The target is a carrier domain of linear gramicidin synthase subunit C from Brevibacillus parabrevis. The site is a mostly helical surface, with nonpolar side chains among polar and acidic ones, and the binder is a 116-residue nanobody.

Target sequence: APRTPTEEMVANIWAQLLSVEKIGVHDDFFERGGHSLLATQAISRLRQAFGVELPLRMLFDHPTTAAISTQIASLL

Starting nanobody: QLQLVESGGGLVQAGGSMRLSCAASGSGPLKYVGWHRQAPGKQRELVAAIANTVQTQDDSVKGRFTISRDNTKNTVYLQMNSLKVEDTAVYYCARIDYRRGEPDYWGQGTQVTVSS

Predicted starting complex, target first:
Amino acid sequence: APRTPTEEMVANIWAQLLSVEKIGVHDDFFERGGHSLLATQAISRLRQAFGVELPLRMLFDHPTTAAISTQIASLL
Amino acid sequence: QLQLVESGGGLVQAGGSMRLSCAASGSGPLKYVGWHRQAPGKQRELVAAIANTVQTQDDSVKGRFTISRDNTKNTVYLQMNSLKVEDTAVYYCARIDYRRGEPDYWGQGTQVTVSS
């Protein structure tokens, strides 16, 4: 199935922060080179986009674009 | 009632630029909006999206297309530069539902034709 716009937005945030060209919906932020400082930046961008209180631990617990997109939807 | 009216499409030569507008009426400010396109025989695909101040764009248009928003006019724009023949499509503006992360209202579309 095609990606949703929210999955695309998350994937592009990951790609920008990790300096890679492409991120799949099941790619793990930390396996693709993410670390705590970048995770803080990722969460900040997601909070700006969606207006949700998204704790940093959420990214550690749900590190793929698909998984965190589902968590964002649940907080709205 | 929400209405989304796209404008700015037309015929343009390859390498040229064009700016599409999506004017919203009948609702408060649109915060989560996507531009999608559908070429003949292909599925509709997301080209760019903006949520509040955060924007993204598809790899195929990265560096060439920019989405922006003017909240005072309740209008979202798609600036398209370095146009290619393969960008030829009907372009649709859509409100994206925050909860589902998917479009829940579509404009009627505007034709963009890029000639070689």

All structures and outcomes here are computed predictions, and none has been measured in the laboratory. Residues are numbered sequentially along each chain, not by an antibody scheme. Each variant changes the template, meaning the best nanobody so far, and is compared with it.

## G101D

Q: What happens when G101D puts an acidic side chain into CDR3?

A: The variant comes out behind in the prediction. G101 only grazes target T4, P5 and T6. With aspartate, the complex cannot be modelled reliably, so the cause is unclear.

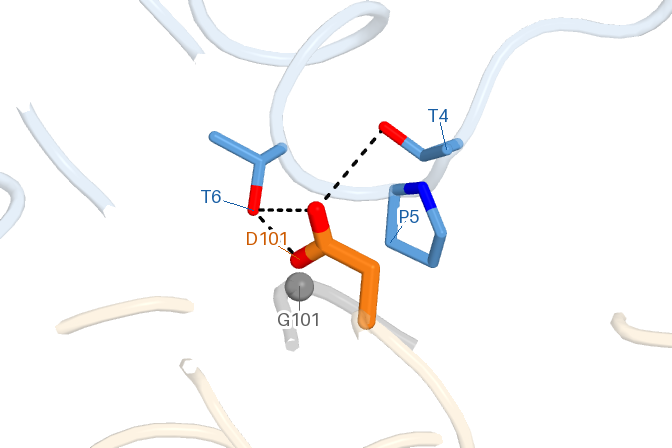
G101D beside target T4, P5 and T6, with the old side chain gray, the new one orange and target residues blue. These views use one predicted model apiece and draw its polar contacts as dashes; a bond that most other predictions lack is treated as absent in the text.

## Y32R

Q: How does Y32R fare in CDR1?

A: It falls behind. Y32 hydrogen-bonds to the side chain and backbone of target T6 and rests against target F50. Arginine yields no dependable binding mode, perhaps because its flexible, charged chain substitutes poorly for the ring.

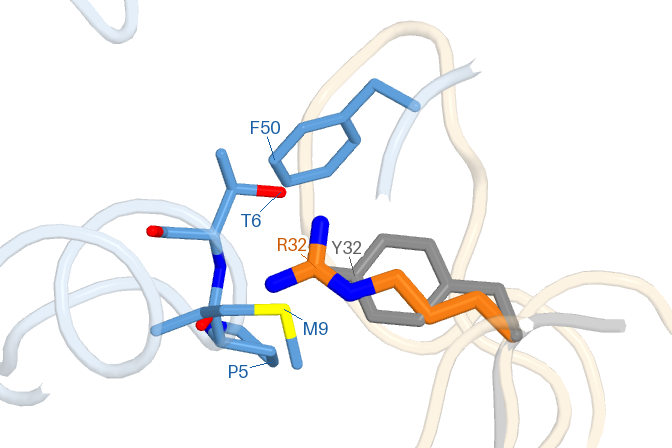
Y32R laid onto the template's pose, near target P5, T6, M9 and F50.

## N52D

Q: What does N52D do in CDR2?

A: The prediction is about level, and N52 stays. Its amide hydrogen-bonds to the backbone of target Q48 and A49, while aspartate, lacking a side-chain donor, hardly reaches them. Those bonds seem dispensable in this template.

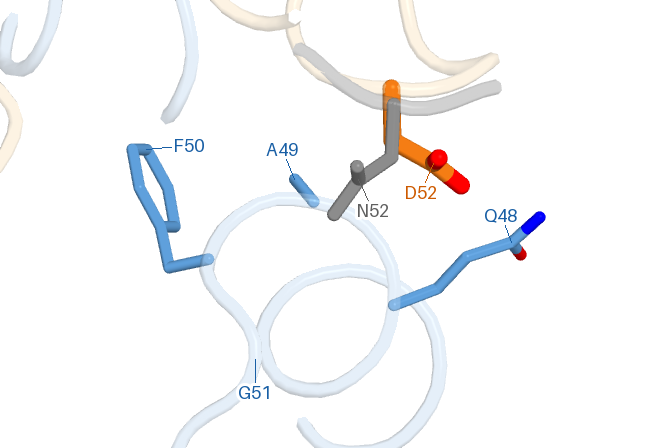
N52D with target Q48, A49, F50 and G51.

## Y98I

Q: Can isoleucine stand in for a CDR3 tyrosine, as Y98I?

A: This variant ends up behind. Y98 lies against target F50 and L76 and hydrogen-bonds to the backbone of target A49. Isoleucine has neither ring nor hydroxyl, which may be why the nanobody's placement becomes uncertain.

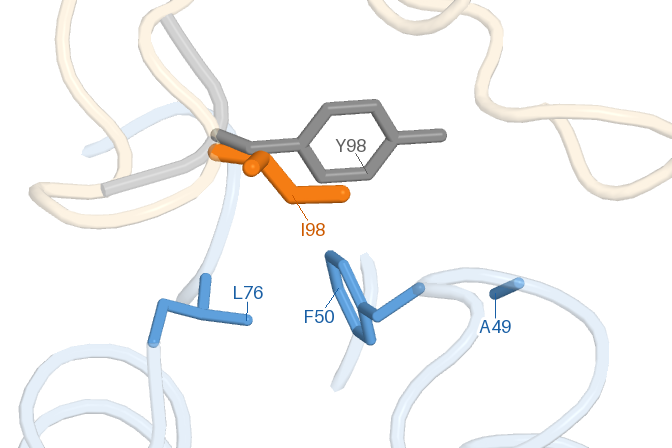
Y98I with target A49, F50 and L76.

## P103Y

Q: What follows from P103Y in CDR3?

A: It comes out far ahead in the prediction and becomes the template. Tyrosine keeps proline's packing against target P5 and adds a hydrogen bond to target E8, whose carboxylate suits a hydroxyl partner.

The nanobody also shifts. Its V54 meets target R45, its D59 touches the similarly charged target E21, and its Y32 loses target T6 and F50. The gain may reflect this repositioning as well as the new bond.

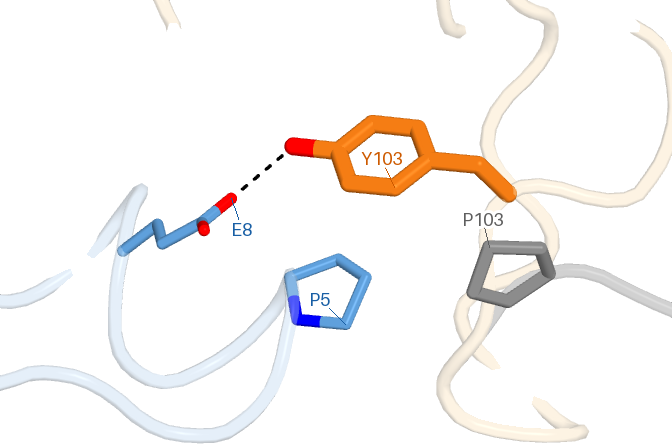
P103Y with target P5 and E8.

## T56V

Q: Does removing a CDR2 hydroxyl through T56V matter?

A: The two designs come out about even, so T56 remains. Similar in shape to threonine, valine still sits against target M9 and N12. It also reaches target Q16, without evident benefit.

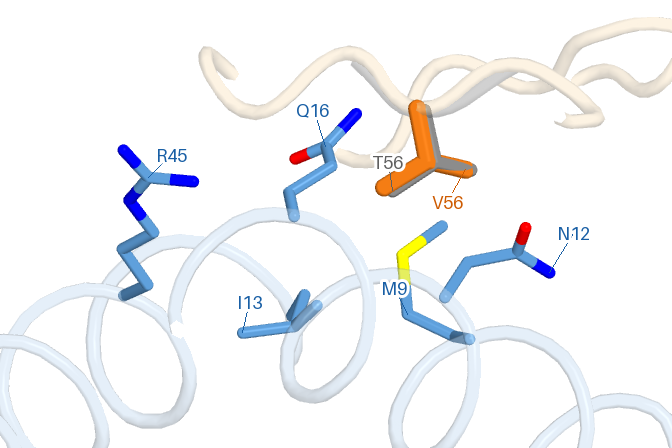
T56V among target M9, N12, I13, Q16 and R45.

## A49S

Q: What about adding a hydroxyl with A49S in the nanobody's CDR2?

A: The prediction hardly moves, and alanine is retained. Either small side chain only brushes target M9, so the hydroxyl probably has little to engage.

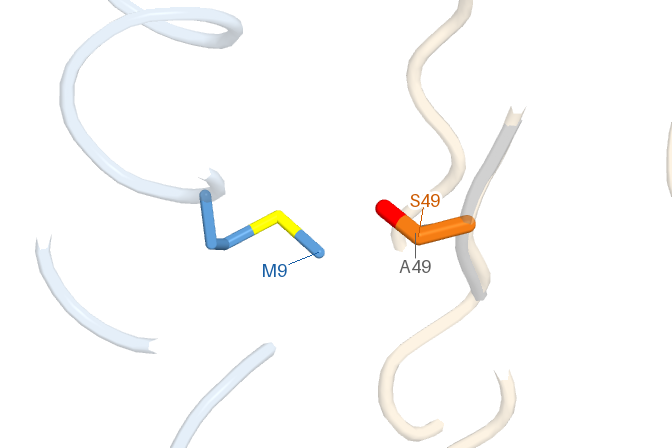
Nanobody A49S beside target M9.

## G101Y

Q: How does an aromatic ring in CDR3, through G101Y, compare?

A: It lands far behind. Glycine scarcely contacts target P5, whereas tyrosine lies against target T4 and A73. The added packing does not explain the loss, though fitting the ring may strain the loop.

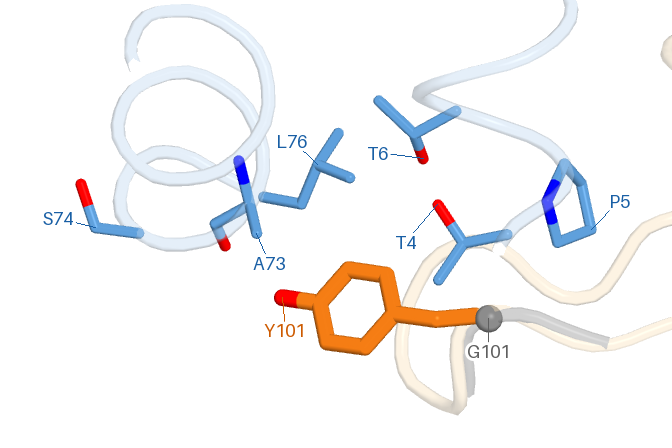
G101Y near target T4, P5, T6 and A73.

## Y98I with Y103 present

Q: What does Y98I do on the current template?

A: The prediction puts it far behind. Y98 now spans target P5, T6 and F50, while isoleucine meets F50 and L76. Nanobody V54 also loses target I13 and R45, and nanobody T56 loses target M9, suggesting that the ring helps seat CDR2 too.

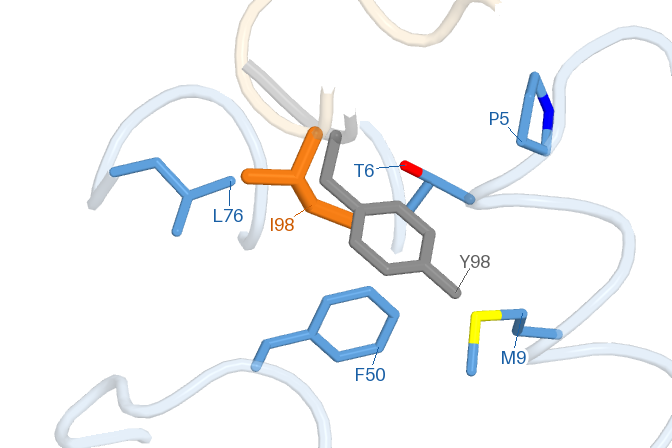
Y98I among target P5, T6, M9, F50 and L76.

## R99W

Q: What comes of R99W, exchanging a CDR3 charge for a ring?

A: The variant finishes far behind. Both residues lean on target L76, but with tryptophan, nanobody V54 loses target I13 and R45. The rigid ring may disturb how the nanobody sits.

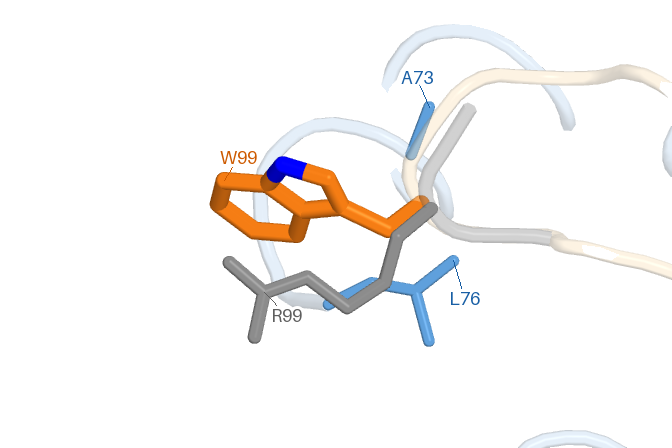
R99W with target A73 and L76.

## R99L

Q: And R99L, with a smaller nonpolar side chain?

A: It too comes out far behind. Packing against target L76 persists, so the contacts offer no explanation. Since both replacements remove a positive charge, arginine's charge or polarity may matter.

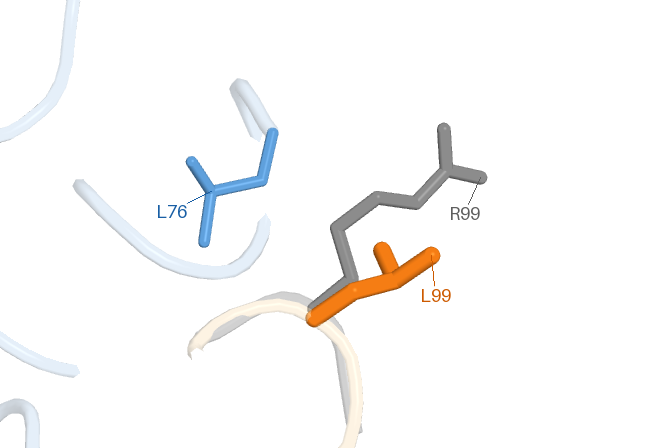
R99L beside target L76.

## A51F

Q: What is the effect of enlarging a CDR2 residue with A51F?

A: It drops far behind in the prediction. The methyl of A51 nestles against target A49, and with phenylalanine no reliable complex emerges. There is probably too little room for a ring.

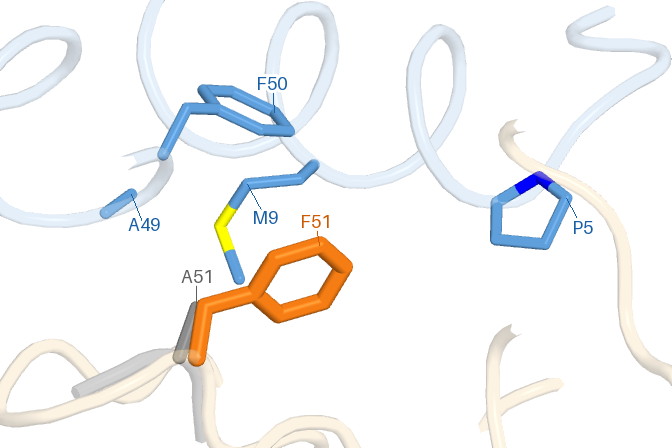
A51F with target P5, M9, A49 and F50.

## A51I

Q: How does the branched side chain of A51I do there?

A: This is also far behind. Alanine's fit against target A49 again gives way to an uncertain placement. Together, the two variants suggest a size limit, even for nonpolar residues.

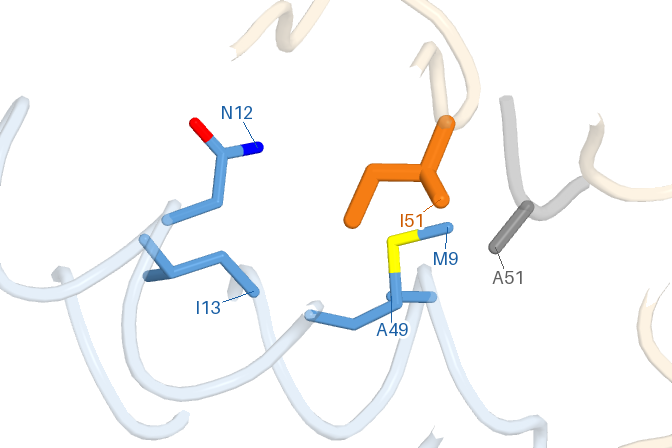
A51I with target M9, N12, I13 and A49.

## G101D with Y103 present

Q: What does G101D do on the current template?

A: It comes out ahead in the prediction and joins P103Y in the template. Where glycine merely skims target P5, aspartate packs against target T4 and hydrogen-bonds to the T4 and T6 side chains and the T6 backbone. A carboxylate suits this cluster of donors. The same change fell behind on the starting nanobody, so the shift accompanying P103Y probably brings these partners into position.

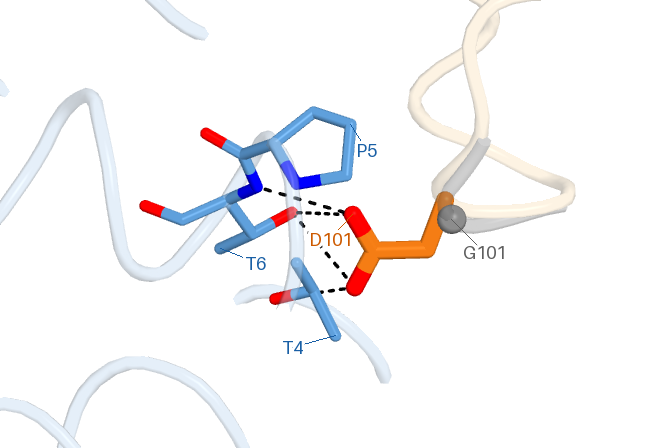
G101D with target T4, P5 and T6.

## D101H

Q: Can histidine take over this position, as D101H?

A: It comes out behind. Histidine still touches target T4 but loses the hydrogen bonds to T4 and T6. A new bond from nanobody R99 to the backbone of target L76 apparently does not compensate.

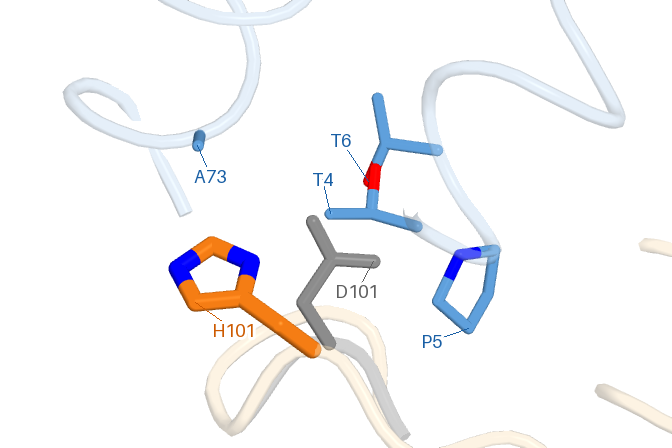
D101H near target T4, P5, T6 and A73.

## D101R

Q: What does reversing the charge with D101R do?

A: The prediction places it behind, and D101 stays. Arginine keeps only the packing against target T4. Its side chain donates hydrogen bonds, whereas this spot appears to favor a short acceptor.

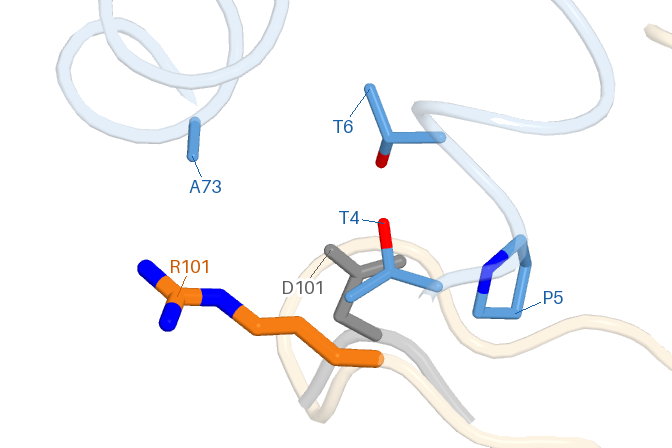
D101R near target T4, P5, T6 and A73.

## E102I

Q: How does E102I, making the neighboring CDR3 residue nonpolar, fare?

A: It comes out ahead and is carried into the template. Both side chains make only glancing contact with target P5, and nanobody D58 loses a salt bridge to target K22. These contacts leave the gain unexplained.

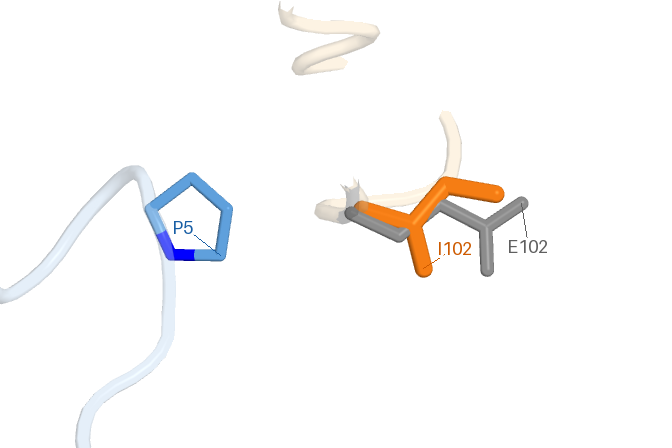
E102I beside target P5.

## The resulting design

The best design overall carries G101D/E102I/Y103 in CDR3, the tyrosine coming from P103Y. It comes out far ahead of the start in the prediction, with a confidently modelled interface.

Its sequence: QLQLVESGGGLVQAGGSMRLSCAASGSGPLKYVGWHRQAPGKQRELVAAIANTVQTQDDSVKGRFTISRDNTKNTVYLQMNSLKVEDTAVYYCARIDYRRDIYDYWGQGTQVTVSS

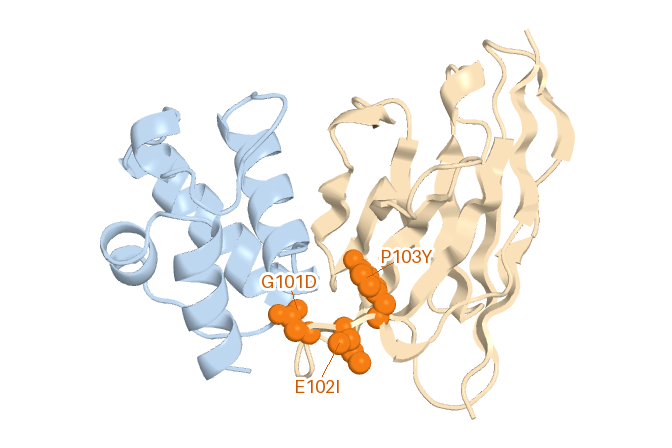
The whole complex, with the target pale blue, the nanobody pale orange and the G101D/E102I/P103Y side chains as orange spheres.

## What this target wants

The predictions favor a CDR3 that combines packing with well-placed hydrogen bonds. Nanobody I96, Y98 and Y103 gather around target P5, with the Y98 ring extending to target F50 and Y103 bonding to target E8. Once Y103 is present, aspartate at 101 suits target T4 and T6. Arginine is preferred at 99, beside target L76, and isoleucine over glutamate at 102, for less clear reasons.

In CDR2, the predictions favor a small residue at 51, facing target M9 and A49. Nanobody V54 and T56 add compact packing along the helices, and N52 bonds to the target backbone. N52D, T56V and the nanobody's A49S are each tolerated on the template where they are tried.

The changes to avoid are bulk at 51, isoleucine at 98, nonpolar replacements at 99, and tyrosine, histidine or arginine at 101. Arginine at 32 is also disfavored, though it is tried only on the starting nanobody, and G101D shows that a predicted outcome can reverse once the binder sits differently.